The surface this binder covers is formed by one face of a helix, the short loop that follows it and the edge of a neighboring strand. It belongs to a bacterial thioredoxin-like fold domain-containing protein, and it mixes nonpolar side chains with charged ones, most of them acidic.

The target sequence is: MEIKVLGPGCAKCKEAEKVVLEAVTESGVDATVEKVADFQQIASFGVFSTPAVVINGEVKVVGKVPSKTDVLSWLK

The binder is a nanobody of 116 residues, starting from this sequence: QLQLVESGGGLVQAGGSMRLSCAASGTIYYYVMGWHRQAPGKQRELVAKILGRNADYDDSVKGRFTISRDNTKNTVYLQMNSLKVEDTAVYYCAARSVFKGGGEYWGQGTQVTVSS

Here is the predicted structure of the unmutated complex.
């Protein structure tokens, strides 16, 4: 499972990274988390607002920090 | 930088049990913790790994070895039961960040020798 957190490192982007990390750790799912800060790469997902979370190529949220509960539901 | 120190290795007879410990210099909560082993003349291979409460094992040790972790003590264990001569190896503790490119750390190893 591949998880990408899209964003240039803003405060909300860092919070989204933390929420994703906590959810992955709590679930124990075998996942790799990648921080994607390159704007061309972010745009290639059709994303123009950050933070965003992409799981196995599917965009789950755009322009907001997800709740841990939401992330846990996506890891199922 | 995370430092890892293994202990608990030694000589044991086939069919016996042994418990390895790996003490970390900092929090292990956000790491995939693992045990690897390397027998003479062979490549290092993964034995067991754990993230949160989810543990995975190599088929050769499944049912005989149990990996566990204590996040309050920053320590990882490997309980090895029904040991076989082919389990003889240097056992290494490893920590890998779940972040891509986020670092991988290794202990110095502890020798486990299983005699017939």
């Amino acid at each position: 499972m591949e998880i990408k957190v899209l964003g240039p490192g803003c405060a909300k982007c860092k919070e989204a990274e933390k929420v994703v990390l906590e959810a992955v750790t709590e679930s124990g799912v075998d996942a790799t988390v990648e921080k994607v800060a390159d704007f061309q790469q972010i745009a290639s997902f059709g994303v123009f607002s950050t933070p965003a979370v992409v799981i196995n190529g599917e965009v789950k949220v755009v322009g907001k920090v997800p709740s841990k509960t939401d992330v846990l539901s996506w890891l199922k | 930088q995370l430092q890892l120190v293994e202990s608990g290795g030694g000589l044991v007879q086939a069919g016996g049990s042994m418990r390895l410990s790996c003490a970390a210099s900092g929090t292990i909560y956000y790491y995939v913790m693992g045990w690897h082993r390397q027998a003479p003349g062979k490549q290092r291979e993964l034995v067991a790994k754990i993230l949160g409460r989810n543990a995975d094992y190599d088929d050769s040790v499944k049912g005989r070895f149990t990996i566990s972790r204590d996040n309050t003590k920053n320590t990882v264990y490997l309980q090895m039961n029904s040991l076989k001569v082919e389990d003889t190896a240097v056992y290494y503790c490893a920590a890998r960040s779940v972040f891509k490119g986020g670092g991988e750390y290794w202990g110095q190893g502890t020798q486990v020798t299983v005699s017939s």

Residues are numbered sequentially along each chain, not by an antibody scheme. All the structures and binding outcomes here come from computation, and none has been measured.

All three of the nanobody's binding loops meet the target at the start. In CDR1, Y29 and Y30 rest against the target helix at T25, with Y30 also reaching L21. In CDR2, L51 lies over target T25 and G28, N54 hydrogen-bonds to the backbone of G28, and K49 forms a salt bridge with D30. In CDR3, V98 and K100 make backbone hydrogen bonds with target V33, as paired strands do. Between them, binder F99 touches target L21, V33 and K35, while the K100 side chain runs along target T32 and forms a salt bridge with E34. Each design is made from the best one so far, called the working design, and compared with it.

The CDR2 substitution L51T weakens predicted binding. Leucine covers target T25 and G28, where the helix gives way to the loop. Threonine is shorter and more polar, so it may cover that patch poorly, but this design yields no reliable pose in which to check. The starting sequence remains the working design.

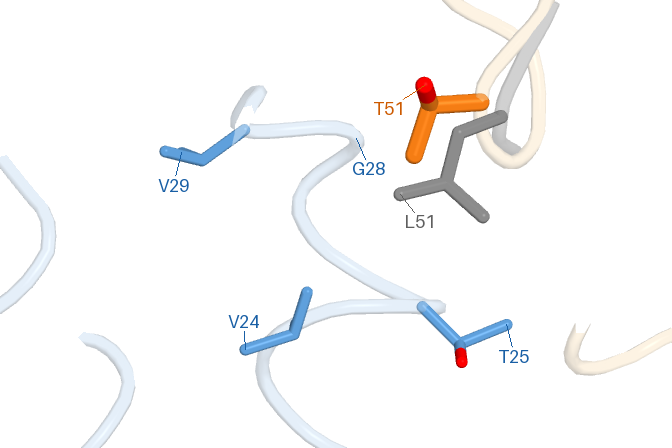
L51T beside target V24, T25, G28 and V29, with the old side chain in gray, the new one in orange and target residues in blue. Each close-up shows one of several predicted models, with close polar atoms joined by dashes; the text counts only contacts that most of the models share.

With V98I in CDR3, the predicted affinity of the binder for the target rises. Isoleucine keeps valine's backbone hydrogen bond to target V33, and its side chain, larger by one carbon, reaches L21 and V24 on the helix. Binder F99 also gains contact with target E17. Better filling of a nonpolar space is the likely benefit, and I98 is carried forward.

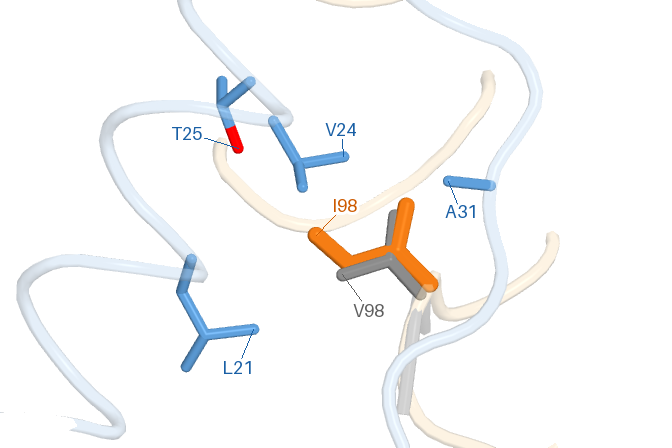
V98I with target L21, V24, T25 and A31.

When L51Y and N54V are modeled together, the complex is greatly destabilized. In the working design, L51 touches target V24, T25 and G28, and N54 hydrogen-bonds to the G28 backbone. Tyrosine adds bulk, and valine's side chain cannot make that bond. With no trustworthy pose and two CDR2 changes at once, the cause stays open, and neither is kept.

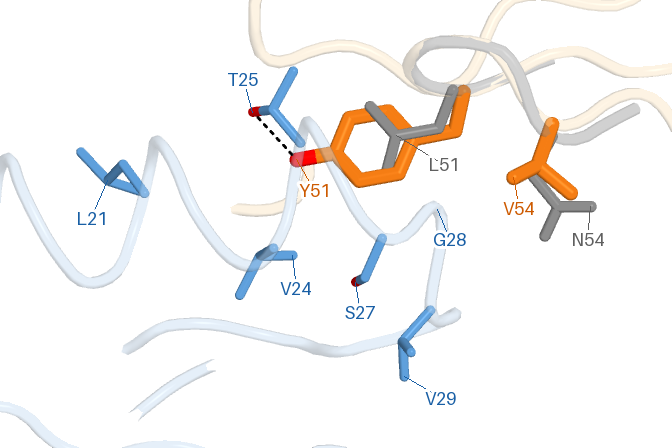
L51Y and N54V near target L21, V24, T25, S27, G28 and V29.

Following L51Y alone, the binder is expected to hold the target far less tightly. The tyrosine is therefore enough to cause a large loss even with binder N54 intact. Its contacts again cannot be assigned with confidence, though a long, rigid ring plausibly fits badly where leucine meets target V24, T25 and G28.

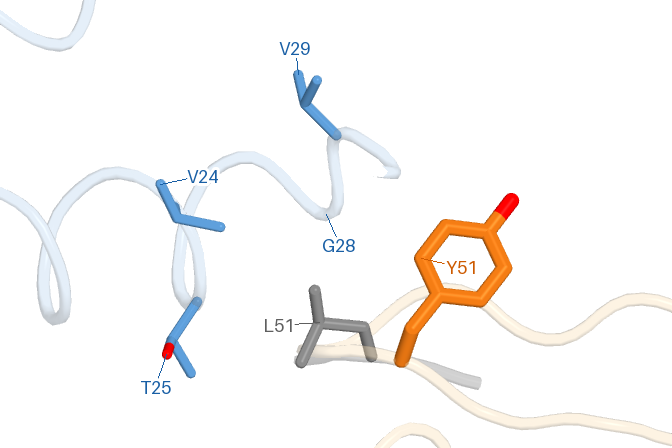
L51Y with target V24, T25, G28 and V29.

Due to G52Y in CDR2 and F99W in CDR3, the modeled interaction is undermined. Glycine only grazes target T25, whereas tyrosine lies against T25 and E26. Tryptophan keeps phenylalanine's current contacts with target E17 and L21 and extends to V33 and K35. Touching more of the target evidently need not help, although this pair cannot show which substitution is responsible. Both are set aside.

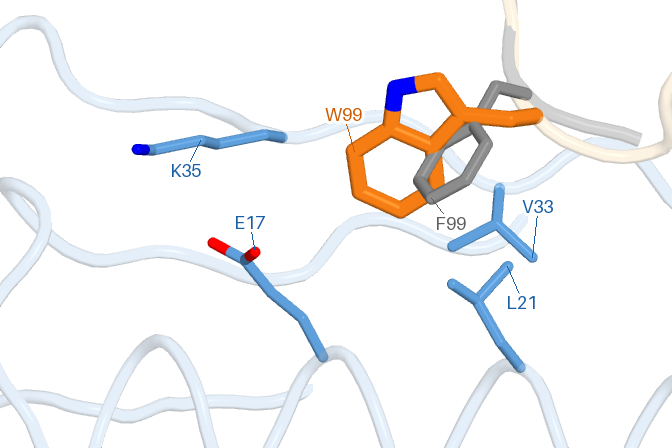
F99W with target E17, L21, V33 and K35.

Combining Y29A and Y30H in CDR1 weakens computed binding. Alanine hardly reaches target T25, where the tyrosine rested, while histidine preserves the contact with target L21. Binder F99 also loses touch with target E17. Thinner coverage of the helix could explain the result, but the cost cannot be divided between the substitutions. Both tyrosines stay.

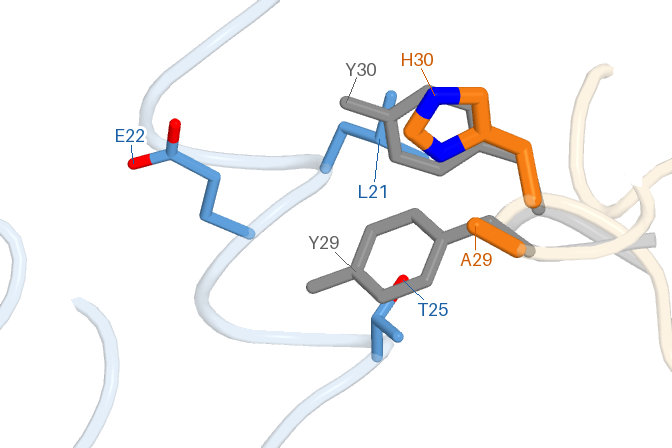
Y29A and Y30H beside target L21, E22 and T25.

With N54Q and F99W, predicted affinity rises. In CDR2, glutamine stays against target G28 but gives up asparagine's hydrogen bond to the backbone. In CDR3, tryptophan retains target E17 and L21 and spreads its larger ring over V33, E34 and K35. That broader coverage may help, though neither substitution is tested alone. Both join I98 in the working design.

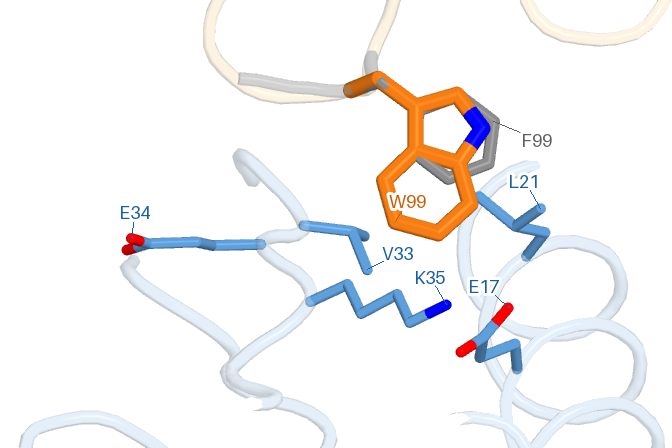
F99W among target E17, L21, V33, E34 and K35.

When K100F is modeled in CDR3, the complex is destabilized. Phenylalanine keeps the backbone hydrogen bond to target V33 and still touches E34, but lysine's salt bridge to E34 and its contact with T32 are gone. An uncharged ring seems a poor exchange for a positive side chain beside this acidic residue, so K100 remains.

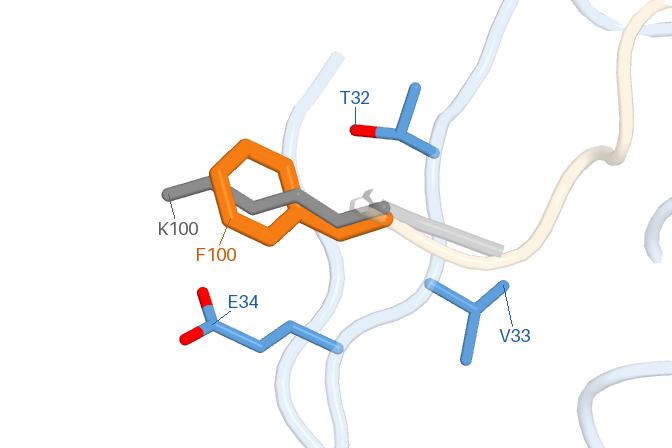
K100F along target T32, V33 and E34.

Following G52Y on its own, the binder is predicted to bind less tightly. The ring again lies against target T25 and E26, where glycine only skirts T25. It may crowd the end of the helix, or CDR2 may need a backbone shape that glycine adopts more easily. This suggests that G52Y contributed to the earlier loss when paired with F99W.

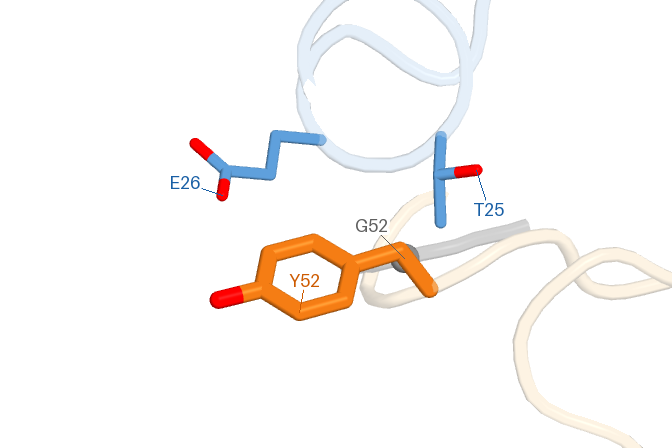
G52Y beside target T25 and E26.

Due to L51F, the computed interaction is undermined. Phenylalanine keeps leucine's contacts with target V24, T25 and G28 and adds V29. Over in CDR3, however, I98 loses target V24 and W99 loses target K35. The ring may make room for itself by shifting the binder, a reminder to look beyond the substituted residue. Leucine is retained.

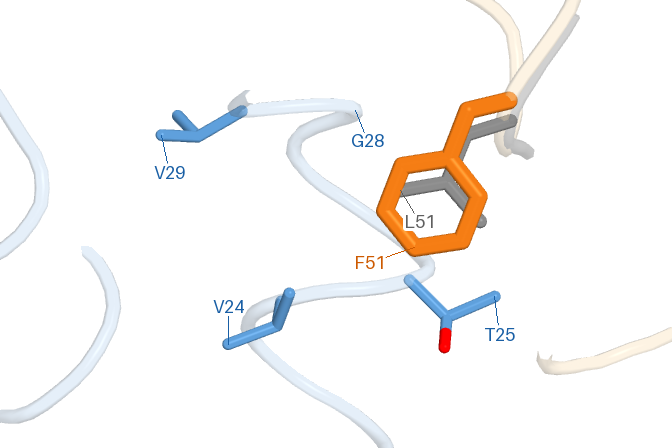
L51F with target V24, T25, G28 and V29.

The CDR3 pair R96E and K100R weakens predicted binding. In the working design, R96 forms a salt bridge with target D30, whereas glutamate makes no lasting contact. Arginine at binder position 100 keeps the bonds to target V33 and E34, loses T32 and adds a salt bridge to E2. Placing a negative charge near D30 is the more obvious suspect, but it is not isolated, and neither change is kept.

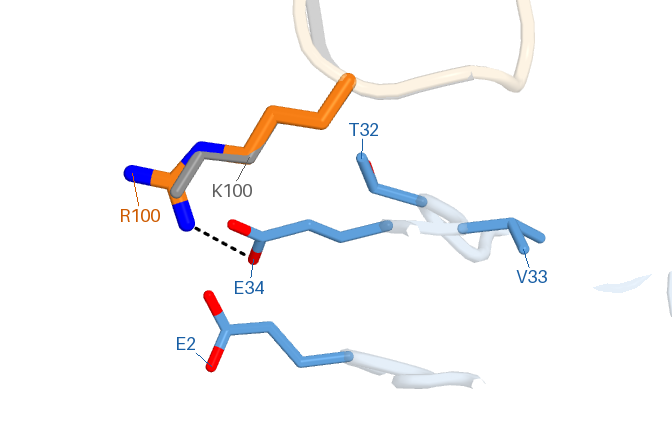
K100R with target E2, T32, V33 and E34.

With Y29S, predicted affinity stays about where it was. Serine gives up most of the tyrosine's contact with target T25, but binder Y30 now touches that residue and may compensate. A ring at position 29 thus appears dispensable, at least while its neighbor is tyrosine. With no clear gain, the working design keeps Y29.

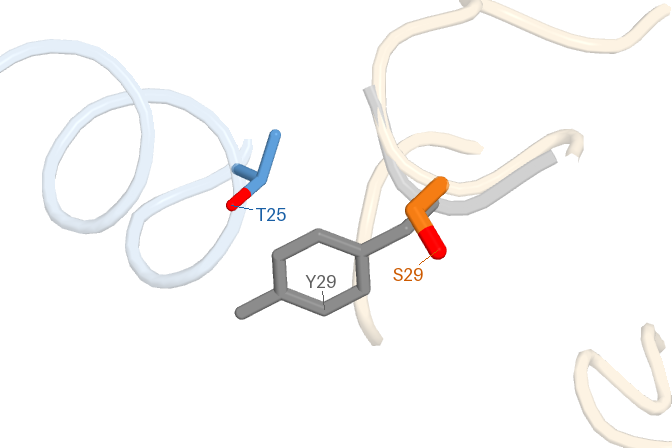
Y29S next to target T25.

When W99R is modeled in CDR3, the complex is greatly stabilized. Tryptophan touches target E17, L21, V33, E34 and K35. Arginine leaves the strand contacts behind, stays against L21 and forms a salt bridge with E17. It probably suits this spot because its nonpolar stem can lie along the leucine while its charged tip meets the glutamate. R99 enters the working design.

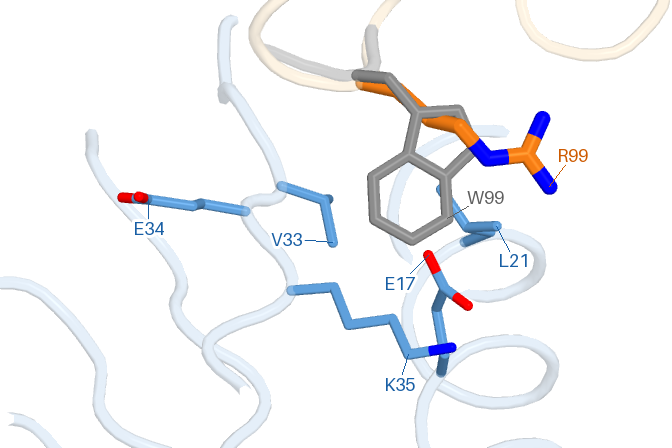
W99R among target E17, L21, V33, E34 and K35.

Following A55T and R99L, the binder is expected to bind less tightly. Position 55 in CDR2 has no persistent target contact as either alanine or threonine. Leucine at position 99 touches target V33 but loses arginine's salt bridge to E17 and its contact with L21. Those losses are the likelier cause, although an indirect effect of A55T cannot be excluded. Both substitutions are dropped.

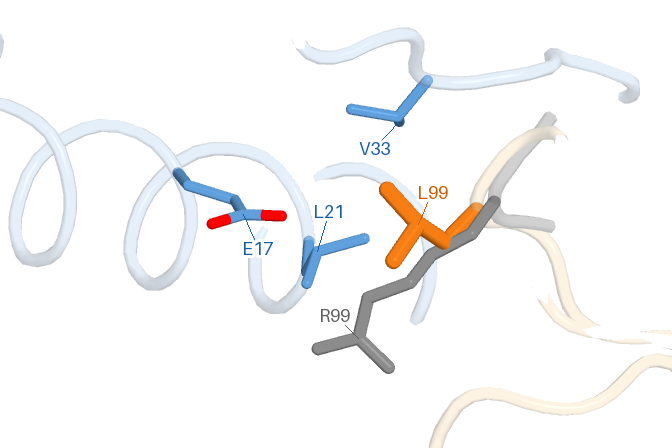
R99L with target E17, L21 and V33.

Due to Y29G and G52H, the modeled interaction is severely undermined. Glycine in CDR1 scarcely reaches target T25, while histidine in CDR2 sets a ring against T25 and E26 where there was almost no contact. The earlier single substitutions point toward position 52, but a new glycine could also loosen CDR1 in a way serine does not. The working design is unchanged.

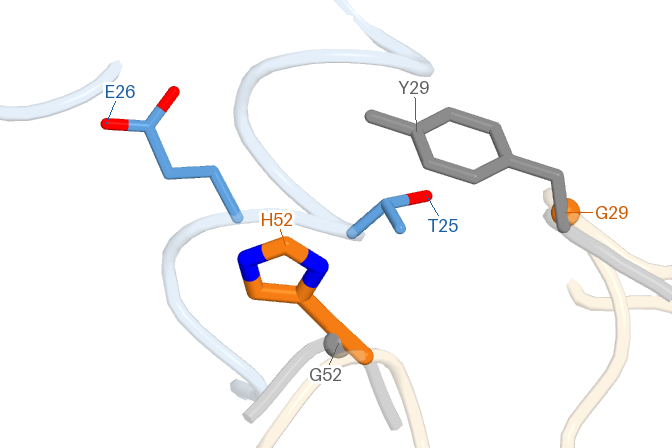
Y29G and G52H beside target T25 and E26.

Pairing Y30N with L51F sharply weakens computed binding. Binder Y30 rests on target L21 and E22 at this stage, and the shorter asparagine only brushes L21 and T25. Phenylalanine again adds target V29 to leucine's contacts, while binder Q54 comes away from G28. L51F was already unfavorable in an earlier working design, and uncovering the helix may add to its cost. Neither is adopted.

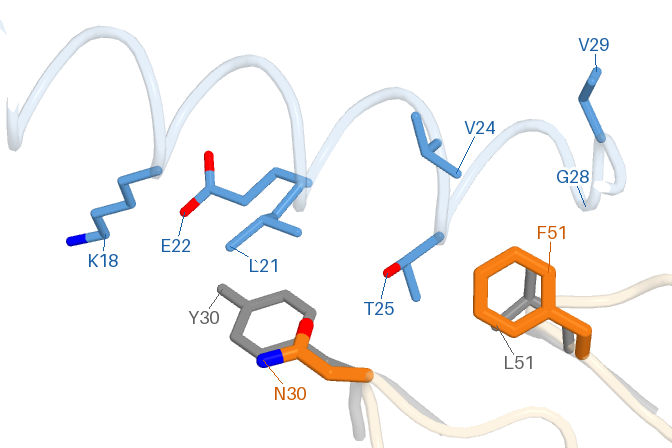
Y30N and L51F with target K18, L21, E22, V24, T25, G28 and V29.

With I98M, predicted affinity falls steeply. Methionine preserves the backbone hydrogen bond to target V33 and the contact with V24, but loses L21. That alone may not explain so large a drop, since valine also lacked this contact. The greater flexibility of an unbranched chain could carry a further cost, and the compact isoleucine stays.

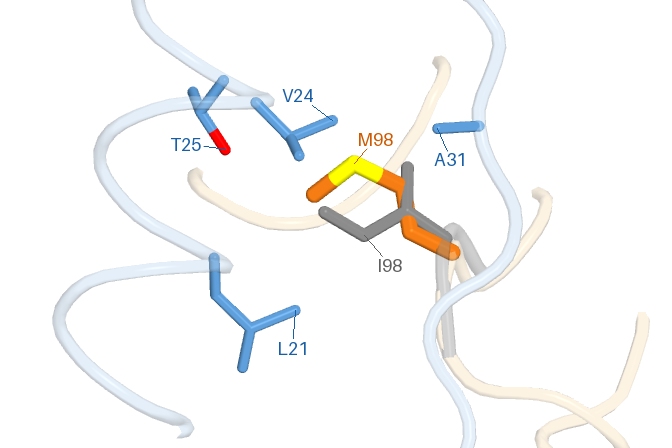
I98M with target L21, V24, T25 and A31.

When L51Y is modeled in the current working design, the complex is again greatly destabilized. This time there is a pose to inspect: tyrosine keeps leucine's contacts with target V24, T25 and G28, adds V29 and hydrogen-bonds to the V24 backbone. These contacts do not explain the loss, though it agrees with the other aromatic substitutions here. Leucine remains.

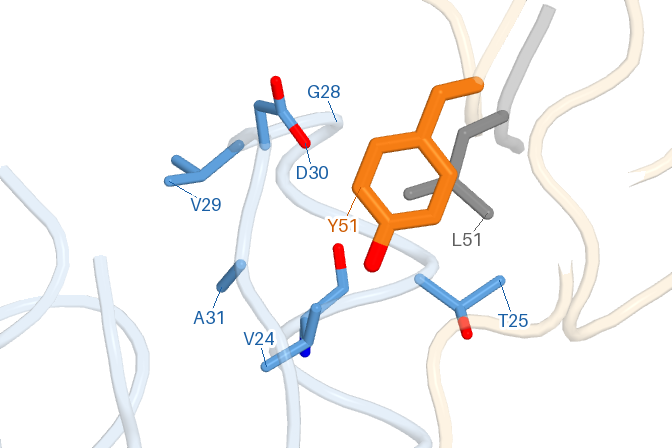
L51Y near target V24, T25, G28, V29, D30 and A31.

Following G52L, the binder is predicted to bind far less tightly. Like tyrosine and histidine, leucine meets target T25 and E26, where glycine makes only a glancing contact with T25. Since leucine has no ring, the shared problem is probably added bulk or the loss of glycine's backbone freedom. Glycine is kept.

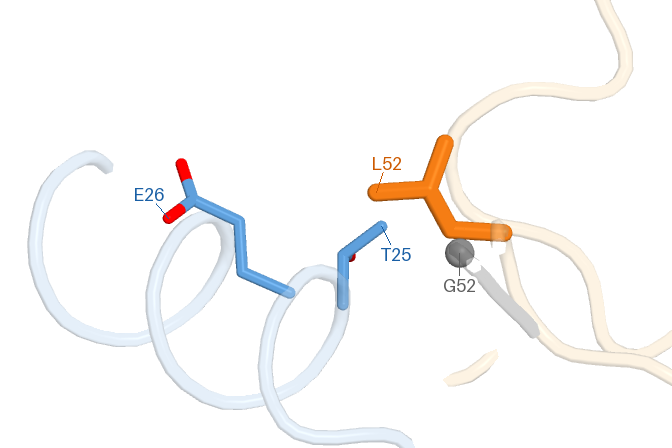
G52L beside target T25 and E26.

The best design overall carries N54Q, V98I and F99R relative to the start. Its interface is modeled with confidence, and its predicted binding is far better than that of the starting design.

Its sequence is: QLQLVESGGGLVQAGGSMRLSCAASGTIYYYVMGWHRQAPGKQRELVAKILGRQADYDDSVKGRFTISRDNTKNTVYLQMNSLKVEDTAVYYCAARSIRKGGGEYWGQGTQVTVSS

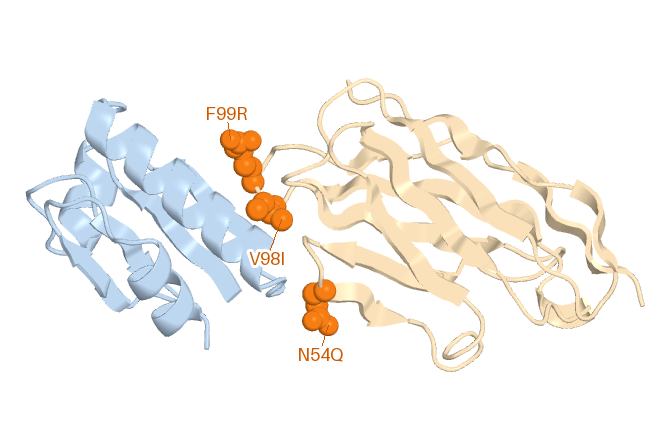
The whole final complex, with the target in pale blue, the binder in pale orange and the side chains that differ from the start as orange spheres.

Against this target, the predictions favor a CDR3 that combines backbone pairing, a close nonpolar fit and positive charge. Binder positions 98 and 100 hydrogen-bond to the backbone of target V33, and isoleucine is the best of the residues tried at 98, reaching target L21 and V24. Around it, binder R99 pairs with target E17, K100 with E34 and R96 with D30. The case for charge is clearest at 99 and 100, since 96 changes only as part of a pair.

Over the helix and loop, the predictions favor leucine at binder position 51 and glycine at 52. Tyrosine at 30 and glutamine at 54 belong to the best design, though their support comes only from paired substitutions, and position 29 tolerates serine. The changes to avoid are threonine or an aromatic ring at 51, bulk at 52, methionine at 98 and removal of the positive charges facing the target's acidic residues. In these models, a side chain whose shape and charge match its surroundings does more than one that simply touches more of the target.